Our target is a bacterial dinitrogenase iron-molybdenum cofactor biosynthesis domain-containing protein.

Here is its sequence: MDKIALIRIAVPTNDEVNIFPKMLGMADKMFIYEINEVQIKLIEKRNNPYAKTQQHLKTLDVYELLHDCEIIISAHIGKKGIQRLQERGVKLMYKKGNIQKALQDIL

And here is the starting minibinder: SKADVRRARRILRRLERAARKVPGSGAALRLIARSQRRLARDGSAKTIMKIYILLKLFFKRHARKYAGQAARVKRLLDAMPVSQ

Every structure and every effect on binding that follows was predicted by computation, and none was measured.

## Design 1: R61L

Let's begin on the binder's third helix, where R61 formed a salt bridge with the target's E37. With leucine in its place, predicted binding was greatly reduced, and the model could no longer place the binder reliably. Leucine has no charge to offer a glutamate, so the lost pairing was the likely cause. The starting sequence remained our reference, the best design so far, on which each change was made and against which it was judged.

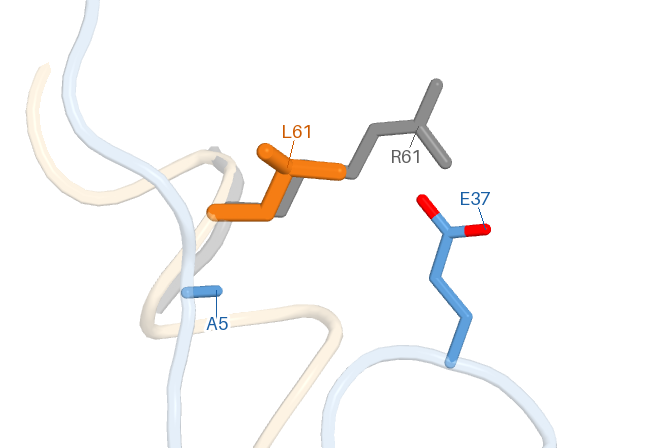
R61L beside target A5 and E37, with the old side chain in gray, the new one in orange and target residues in blue. Only one of the repeated predictions is pictured each time, with dashes for its possible hydrogen bonds; some don't hold up in repeat predictions, and the text doesn't count them.

## Design 2: S83L

Now move to the binder's C-terminal tail, where S83 only grazed the target's L92. Changing it to leucine was predicted to be neutral. The leucine brushed target L92 and Y94 without settling against either, so its extra hydrophobic surface probably went largely unused. The change was not kept.

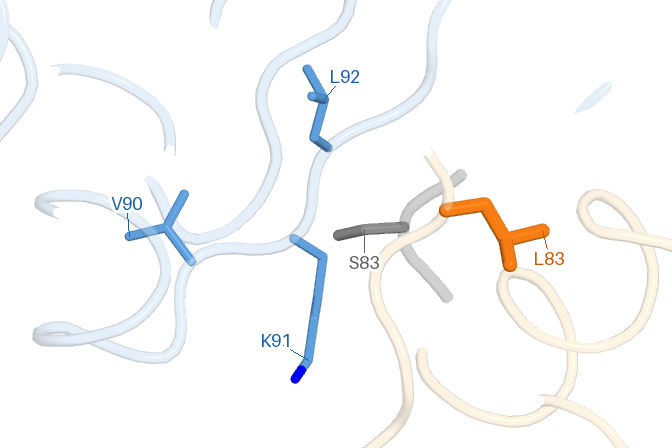
S83L with target V90, K91 and L92.

## Design 3: V82M

Next door in the tail, V82 rested against K91, a strand residue of the target. Methionine here left predicted binding essentially unchanged. It lay against the same lysine and found no new partner, which suggests that extra length alone offered little. The reference kept its valine.

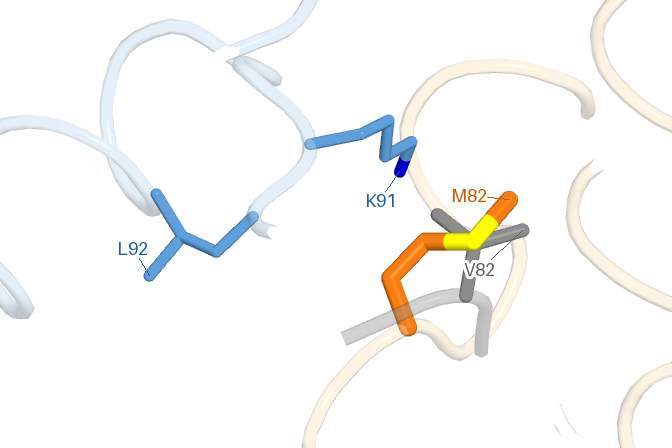
V82M next to target K91 and L92.

## Design 4: L57Q

Back on the third helix, L57 nestled among the target's A5, L6, I7, N36 and E37. What happened when it became glutamine? By the model, the design was about as likely to bind as the reference, which stayed in place.

The glutamine still touched target I7 and N36, and it added a hydrogen bond to the backbone of target I35. Nearby, binder L54 gained contact with target E37, while binder I53 lost target I7 and binder K56 lost its salt bridge to target E70. The gains may have roughly offset the losses.

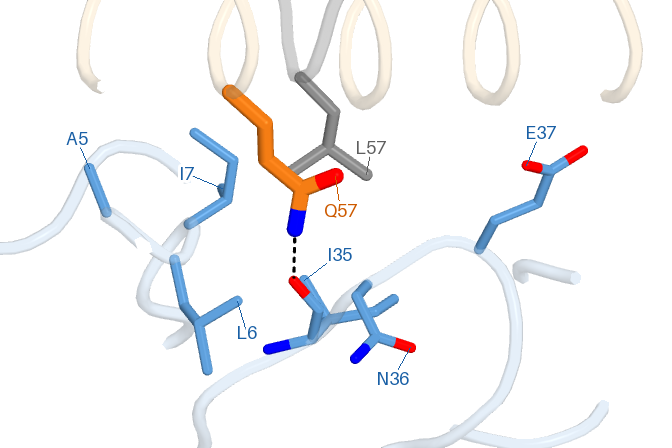
L57Q among target A5, L6, I7, I35, N36 and E37.

## Design 5: S83A

This design returned to the binder's S83, with its glancing contact on target L92, and trimmed it to alanine. Predicted binding was about the same, and the change was dropped. Alanine skimmed L92 just as serine had, so the hydroxyl seemed to contribute little.

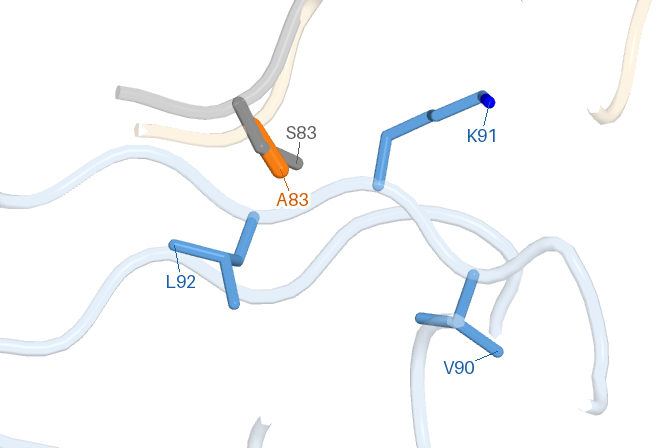
S83A near target V90, K91 and L92.

## Design 6: L57V

Here valine replaced the binder's L57, which spanned the target segments A5 to I7 and N36 to E37. The change was predicted to be deleterious and was discarded. Of those partners only I7 remained, and the salt bridge from binder K56 to target E70 disappeared. Valine was probably too short to reach across the patch and, unlike glutamine, had no side-chain hydrogen bond to offer in return.

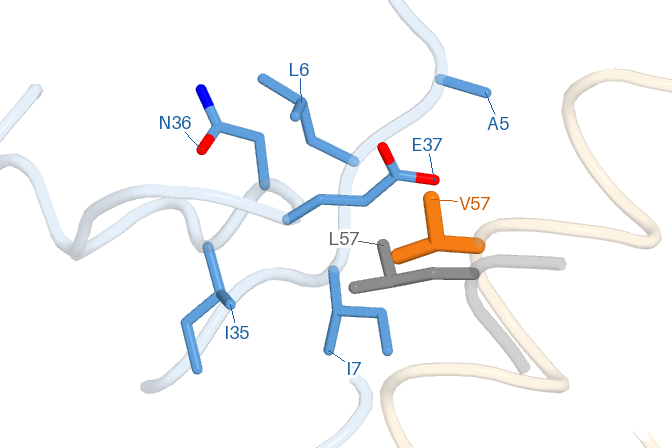
L57V facing target A5 to I7 and I35 to E37.

## Design 7: Y52Q

Earlier in the same helix, Y52 lay against the target's strand residues I71 and K91. Glutamine in its place made the design far less likely to bind, by the model, and no dependable bound arrangement emerged. A tyrosine ring offers a broad face to an isoleucine and to the hydrocarbon stem of a lysine, and a smaller, polar side chain presumably could not supply that. The reference kept Y52.

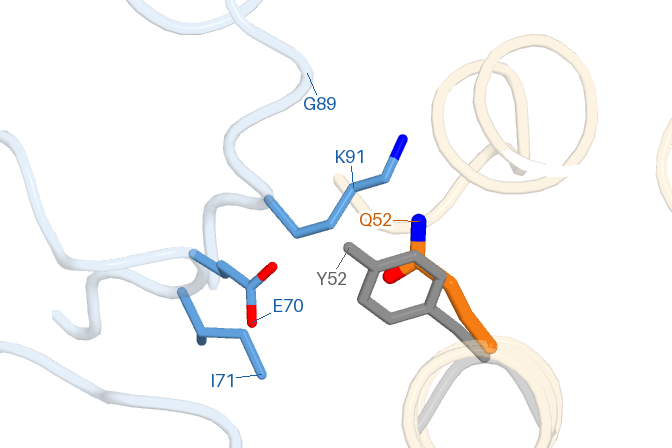
Y52Q laid onto the earlier design's pose, with target E70, I71, G89 and K91.

## Design 8: L57M

Methionine was tried next at the binder's L57, in its seat against target A5, L6, I7, N36 and E37. Predicted binding was reduced, so leucine stayed. Methionine held on to I7, N36 and E37 but gave up A5 and L6. Binder Y52 also slipped off target I71, and binder K56 lost its bridge to target E70. An unbranched chain may have filled this spot less snugly than leucine, without glutamine's compensating hydrogen bond.

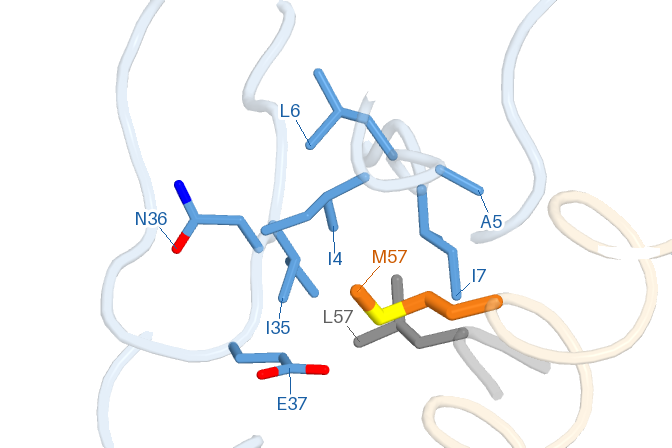
L57M with target I4 to I7 and I35 to E37.

## Design 9: D78Y

Now to the fourth helix, where D78 touched the target's G89 and used its own backbone to hydrogen-bond with target K91. With tyrosine there, the design was less likely to bind, by the model, and it was set aside.

Yet the old contacts survived, the tyrosine reached target Q86, and binder K56 gained packing against target E70. The contacts don't explain this result, but notice that touching more of the target did not guarantee a better prediction.

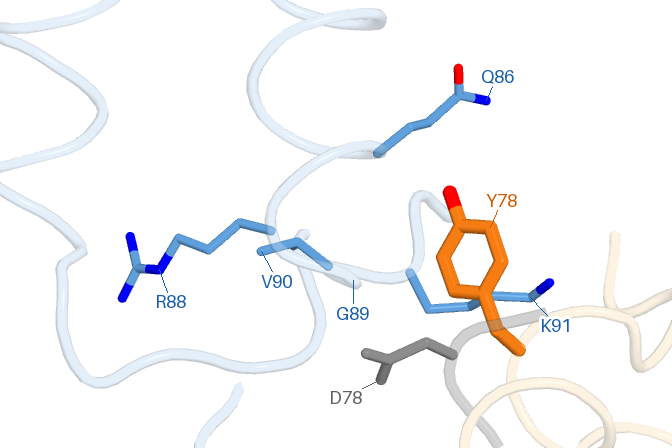
D78Y beside target Q86, R88, G89, V90 and K91.

## Design 10: A79V

One step along the fourth helix, A79 made only faint contact with target K91. Enlarging it to valine was predicted to be neutral, and the reference stood. The contact was as faint as before, probably because this position sat at the margin of the interface.

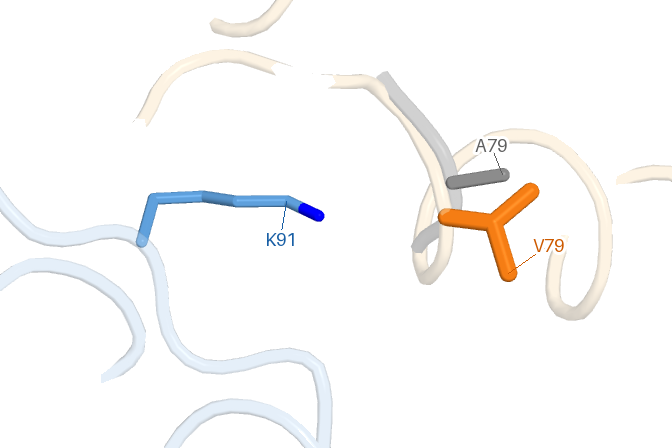
A79V and target K91.

## Design 11: A79D

What about aspartate at that same binder alanine, just within reach of the positively charged target K91? Predicted binding was effectively unchanged. No salt bridge formed, the aspartate merely brushed the lysine, and binder Y52 lost contact with target I71. Opposite charges need suitable geometry to pair, which this position apparently did not provide. Alanine was retained.

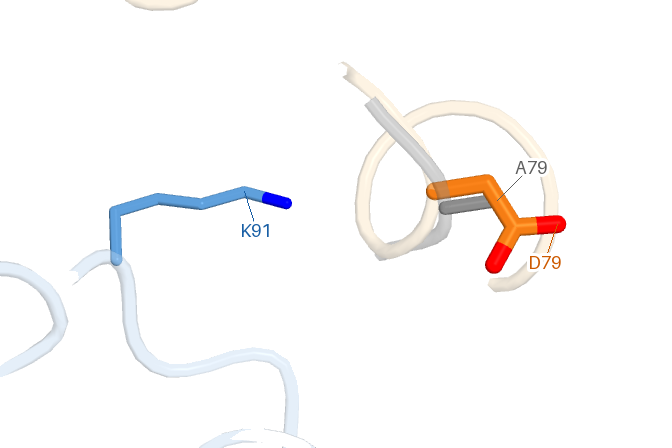
A79D and target K91.

## Design 12: Y52M

This time the binder's Y52, which leaned on target I71 and K91, became methionine. The change was predicted to be strongly deleterious and was rejected. The model found no convincing way to seat the binder. Since neither polar glutamine nor hydrophobic methionine could stand in, the position seemed to need something particular to tyrosine, perhaps its flat, rigid ring.

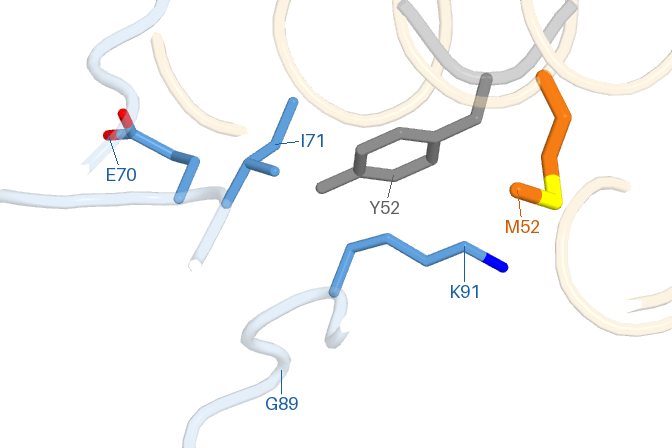
Y52M with target E70, I71, G89 and K91.

## Design 13: M80Q

Just past the fourth helix, M80 hydrogen-bonded through its backbone to target K91. When it became glutamine, predicted binding was sharply reduced, and the binder's placement became uncertain. Glutamine has the same backbone, so that contact alone doesn't account for the result. Perhaps the methionine side chain helped hold this part of the binder in shape. It stayed in the reference.

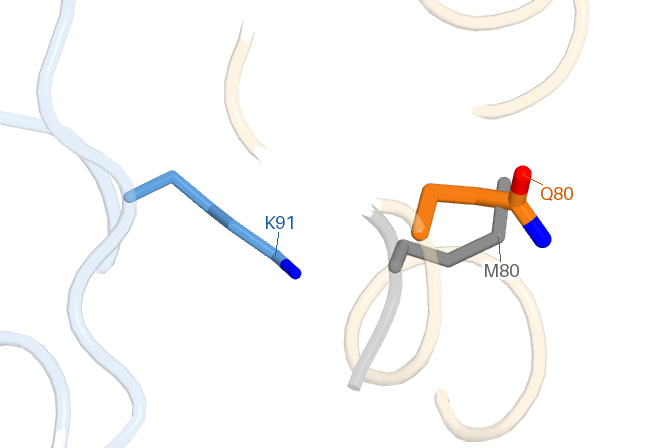
M80Q next to target K91.

## Design 14: R61Y

We come back to the binder's R61 and its salt bridge with target E37, now with tyrosine as the replacement. By the model, this design was much less likely to bind, and it went no further. It yielded no trustworthy complex to inspect. A large ring with a hydroxyl had now failed as leucine did, which points to a need for arginine's charge, and possibly its reach.

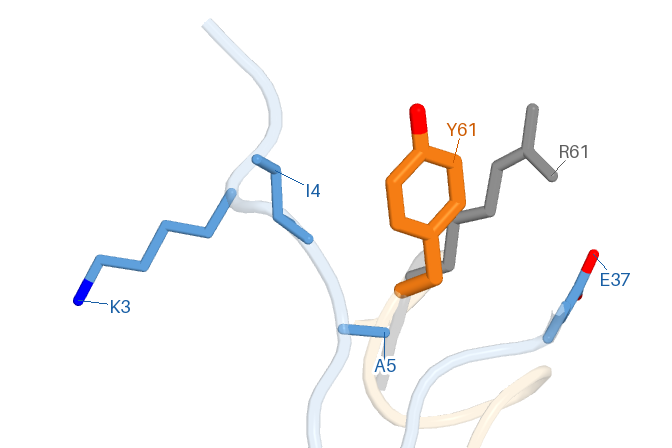
R61Y laid onto the earlier design's pose, with target K3, I4, A5 and E37.

## Design 15: K60M

The neighbouring binder residue, K60, formed a salt bridge with target E70 and a hydrogen bond to the backbone of target L6. Swapping it for methionine was predicted to be neutral, so the reference was left alone.

Methionine lay against target A5 and L6 instead. Binder K56 went from a salt bridge with target E70 to simple packing, and binder Y52 lost target I71. New nonpolar contact may have made up for the missing polar bonds. It appears that the charge pairs at target E70 were more dispensable than the one at E37.

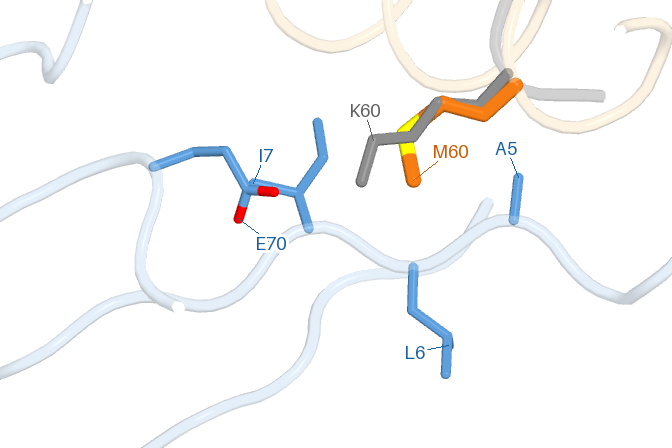
K60M among target A5, L6, I7 and E70.

## Design 16: L57F

Here phenylalanine took the place of the binder's L57, between target A5 to I7 on one side and N36 and E37 on the other. Predicted binding was severely reduced, and the model could not settle on a bound structure. The rigid ring was probably too bulky for the site. Leucine stayed, having been matched only by glutamine, which is similar in size.

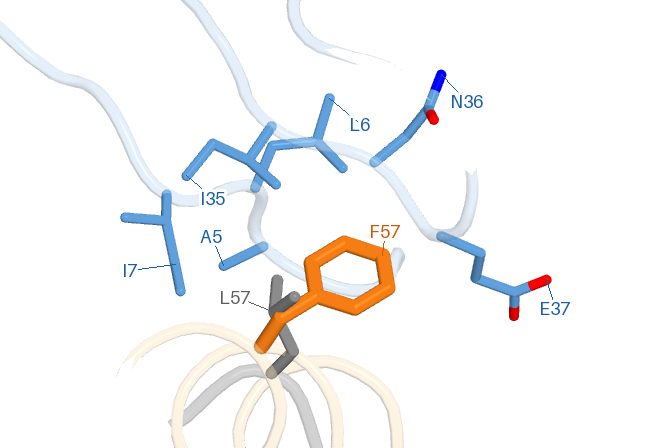
L57F with target A5, L6, I7, I35, N36 and E37.

## Design 17: L54R

About a turn back along the third helix, L54 had no consistent contact with the target. It was changed to arginine. Predicted binding was improved, and this design became the new reference.

The arginine had no consistent target partner either, so direct contacts offer no explanation. A charged residue may have suited an exposed position better than leucine, or it may have been drawn toward nearby acidic target residues such as E37.

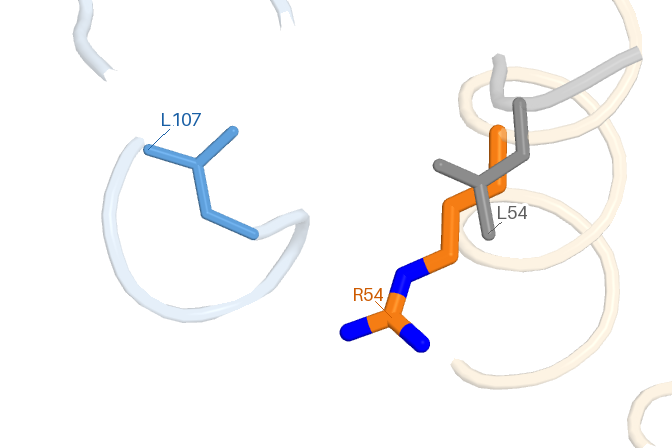
L54R shown with target L107.

## Design 18: V82S

With L54R carried forward, serine replaced the binder's V82, the tail residue lying against target K91. This change was predicted to be beneficial, making L54R+V82S the reference.

Serine kept the contact with K91, added packing against target L92, and hydrogen-bonded to that residue's backbone. Binder M49 also gained contact with target K91. Recall that methionine at position 82 had been neutral. A small polar side chain able to engage the strand's backbone apparently suited this spot better than hydrophobic bulk did.

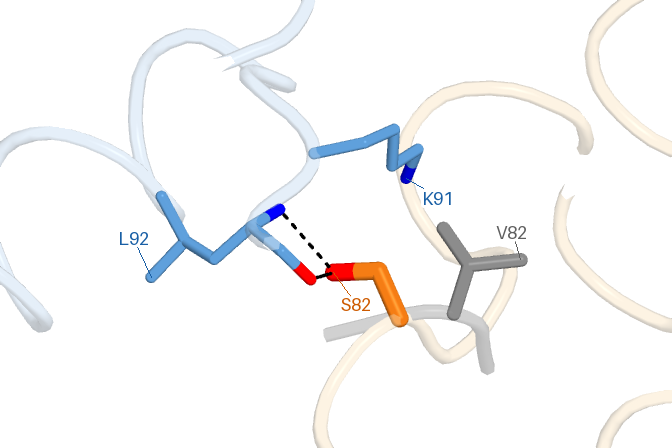
V82S beside target K91 and L92.

## Design 19: S83D

In that reference, the binder's S83 lightly brushed target L92 and Y94. With aspartate there, the design was more likely to bind, by the model, and the change was kept.

The backbone of D83 hydrogen-bonded to target Q86 and to the backbone of target L92. The residue also settled against target M93 and Y94 and made a hydrogen bond to the Y94 backbone. A carboxylate readily accepts hydrogen bonds from backbone amides, and this one probably helped pin the tail along the strand. Leucine and alanine could not have made that bond, though they were tried before V82S, and we don't know whether aspartate needed the neighbouring serine.

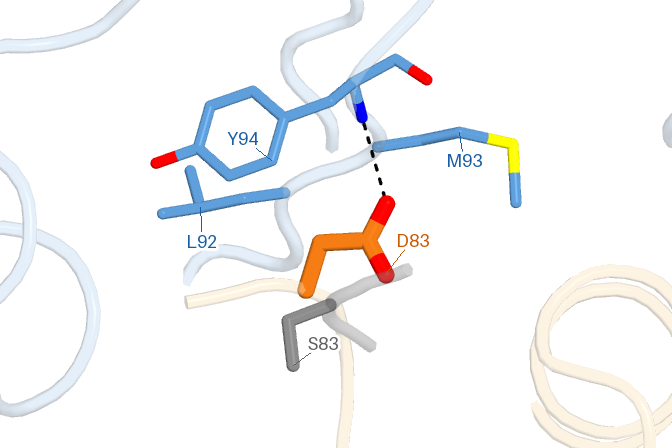
S83D alongside target L92, M93 and Y94.

## What this target wants from a binder

The best design overall was L54R+V82S+S83D. Its predicted binding was greatly improved over the start, and its interface was modelled with confidence. In that complex, binder R54 did rest against target E37.

Here is its sequence: SKADVRRARRILRRLERAARKVPGSGAALRLIARSQRRLARDGSAKTIMKIYIRLKLFFKRHARKYAGQAARVKRLLDAMPSDQ

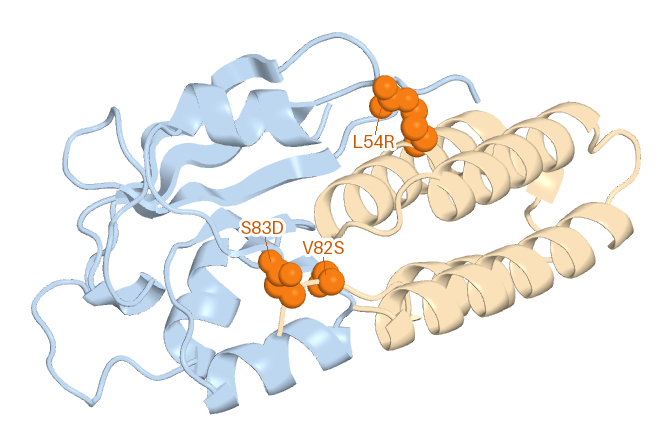
The whole final complex, with the target in pale blue, the binder in pale orange and the side chains of L54R+V82S+S83D as orange spheres.

So what should you take away? The predictions favored a helix that laid M49, Y52, I53 and L57 over the target's hydrophobic surface around I7, I35, I71 and M93. Binder M49 and I53 were never varied, so their roles rest on contacts alone. Position 52 favored tyrosine over flexible replacements. Position 57 favored leucine or glutamine, while valine, methionine and especially phenylalanine were predicted to be deleterious.

At the rim, the predictions favored arginine at binder position 61, facing target E37, and another at 54, whereas position 60 tolerated methionine. Near target G89 and K91, they favored keeping binder D78 and M80, and were indifferent to the changes tried at 79. In the tail, they favored small polar residues, serine at 82 and aspartate at 83, that hydrogen-bonded to the target's backbone from L92 to Y94.

By the model, then, the things to avoid in the binder were removing the ring at 52 or the charge at 61, putting glutamine at 80, and adding an aromatic ring at 57 or 78. Larger hydrophobic side chains at 79, 82 and 83 brought no predicted gain.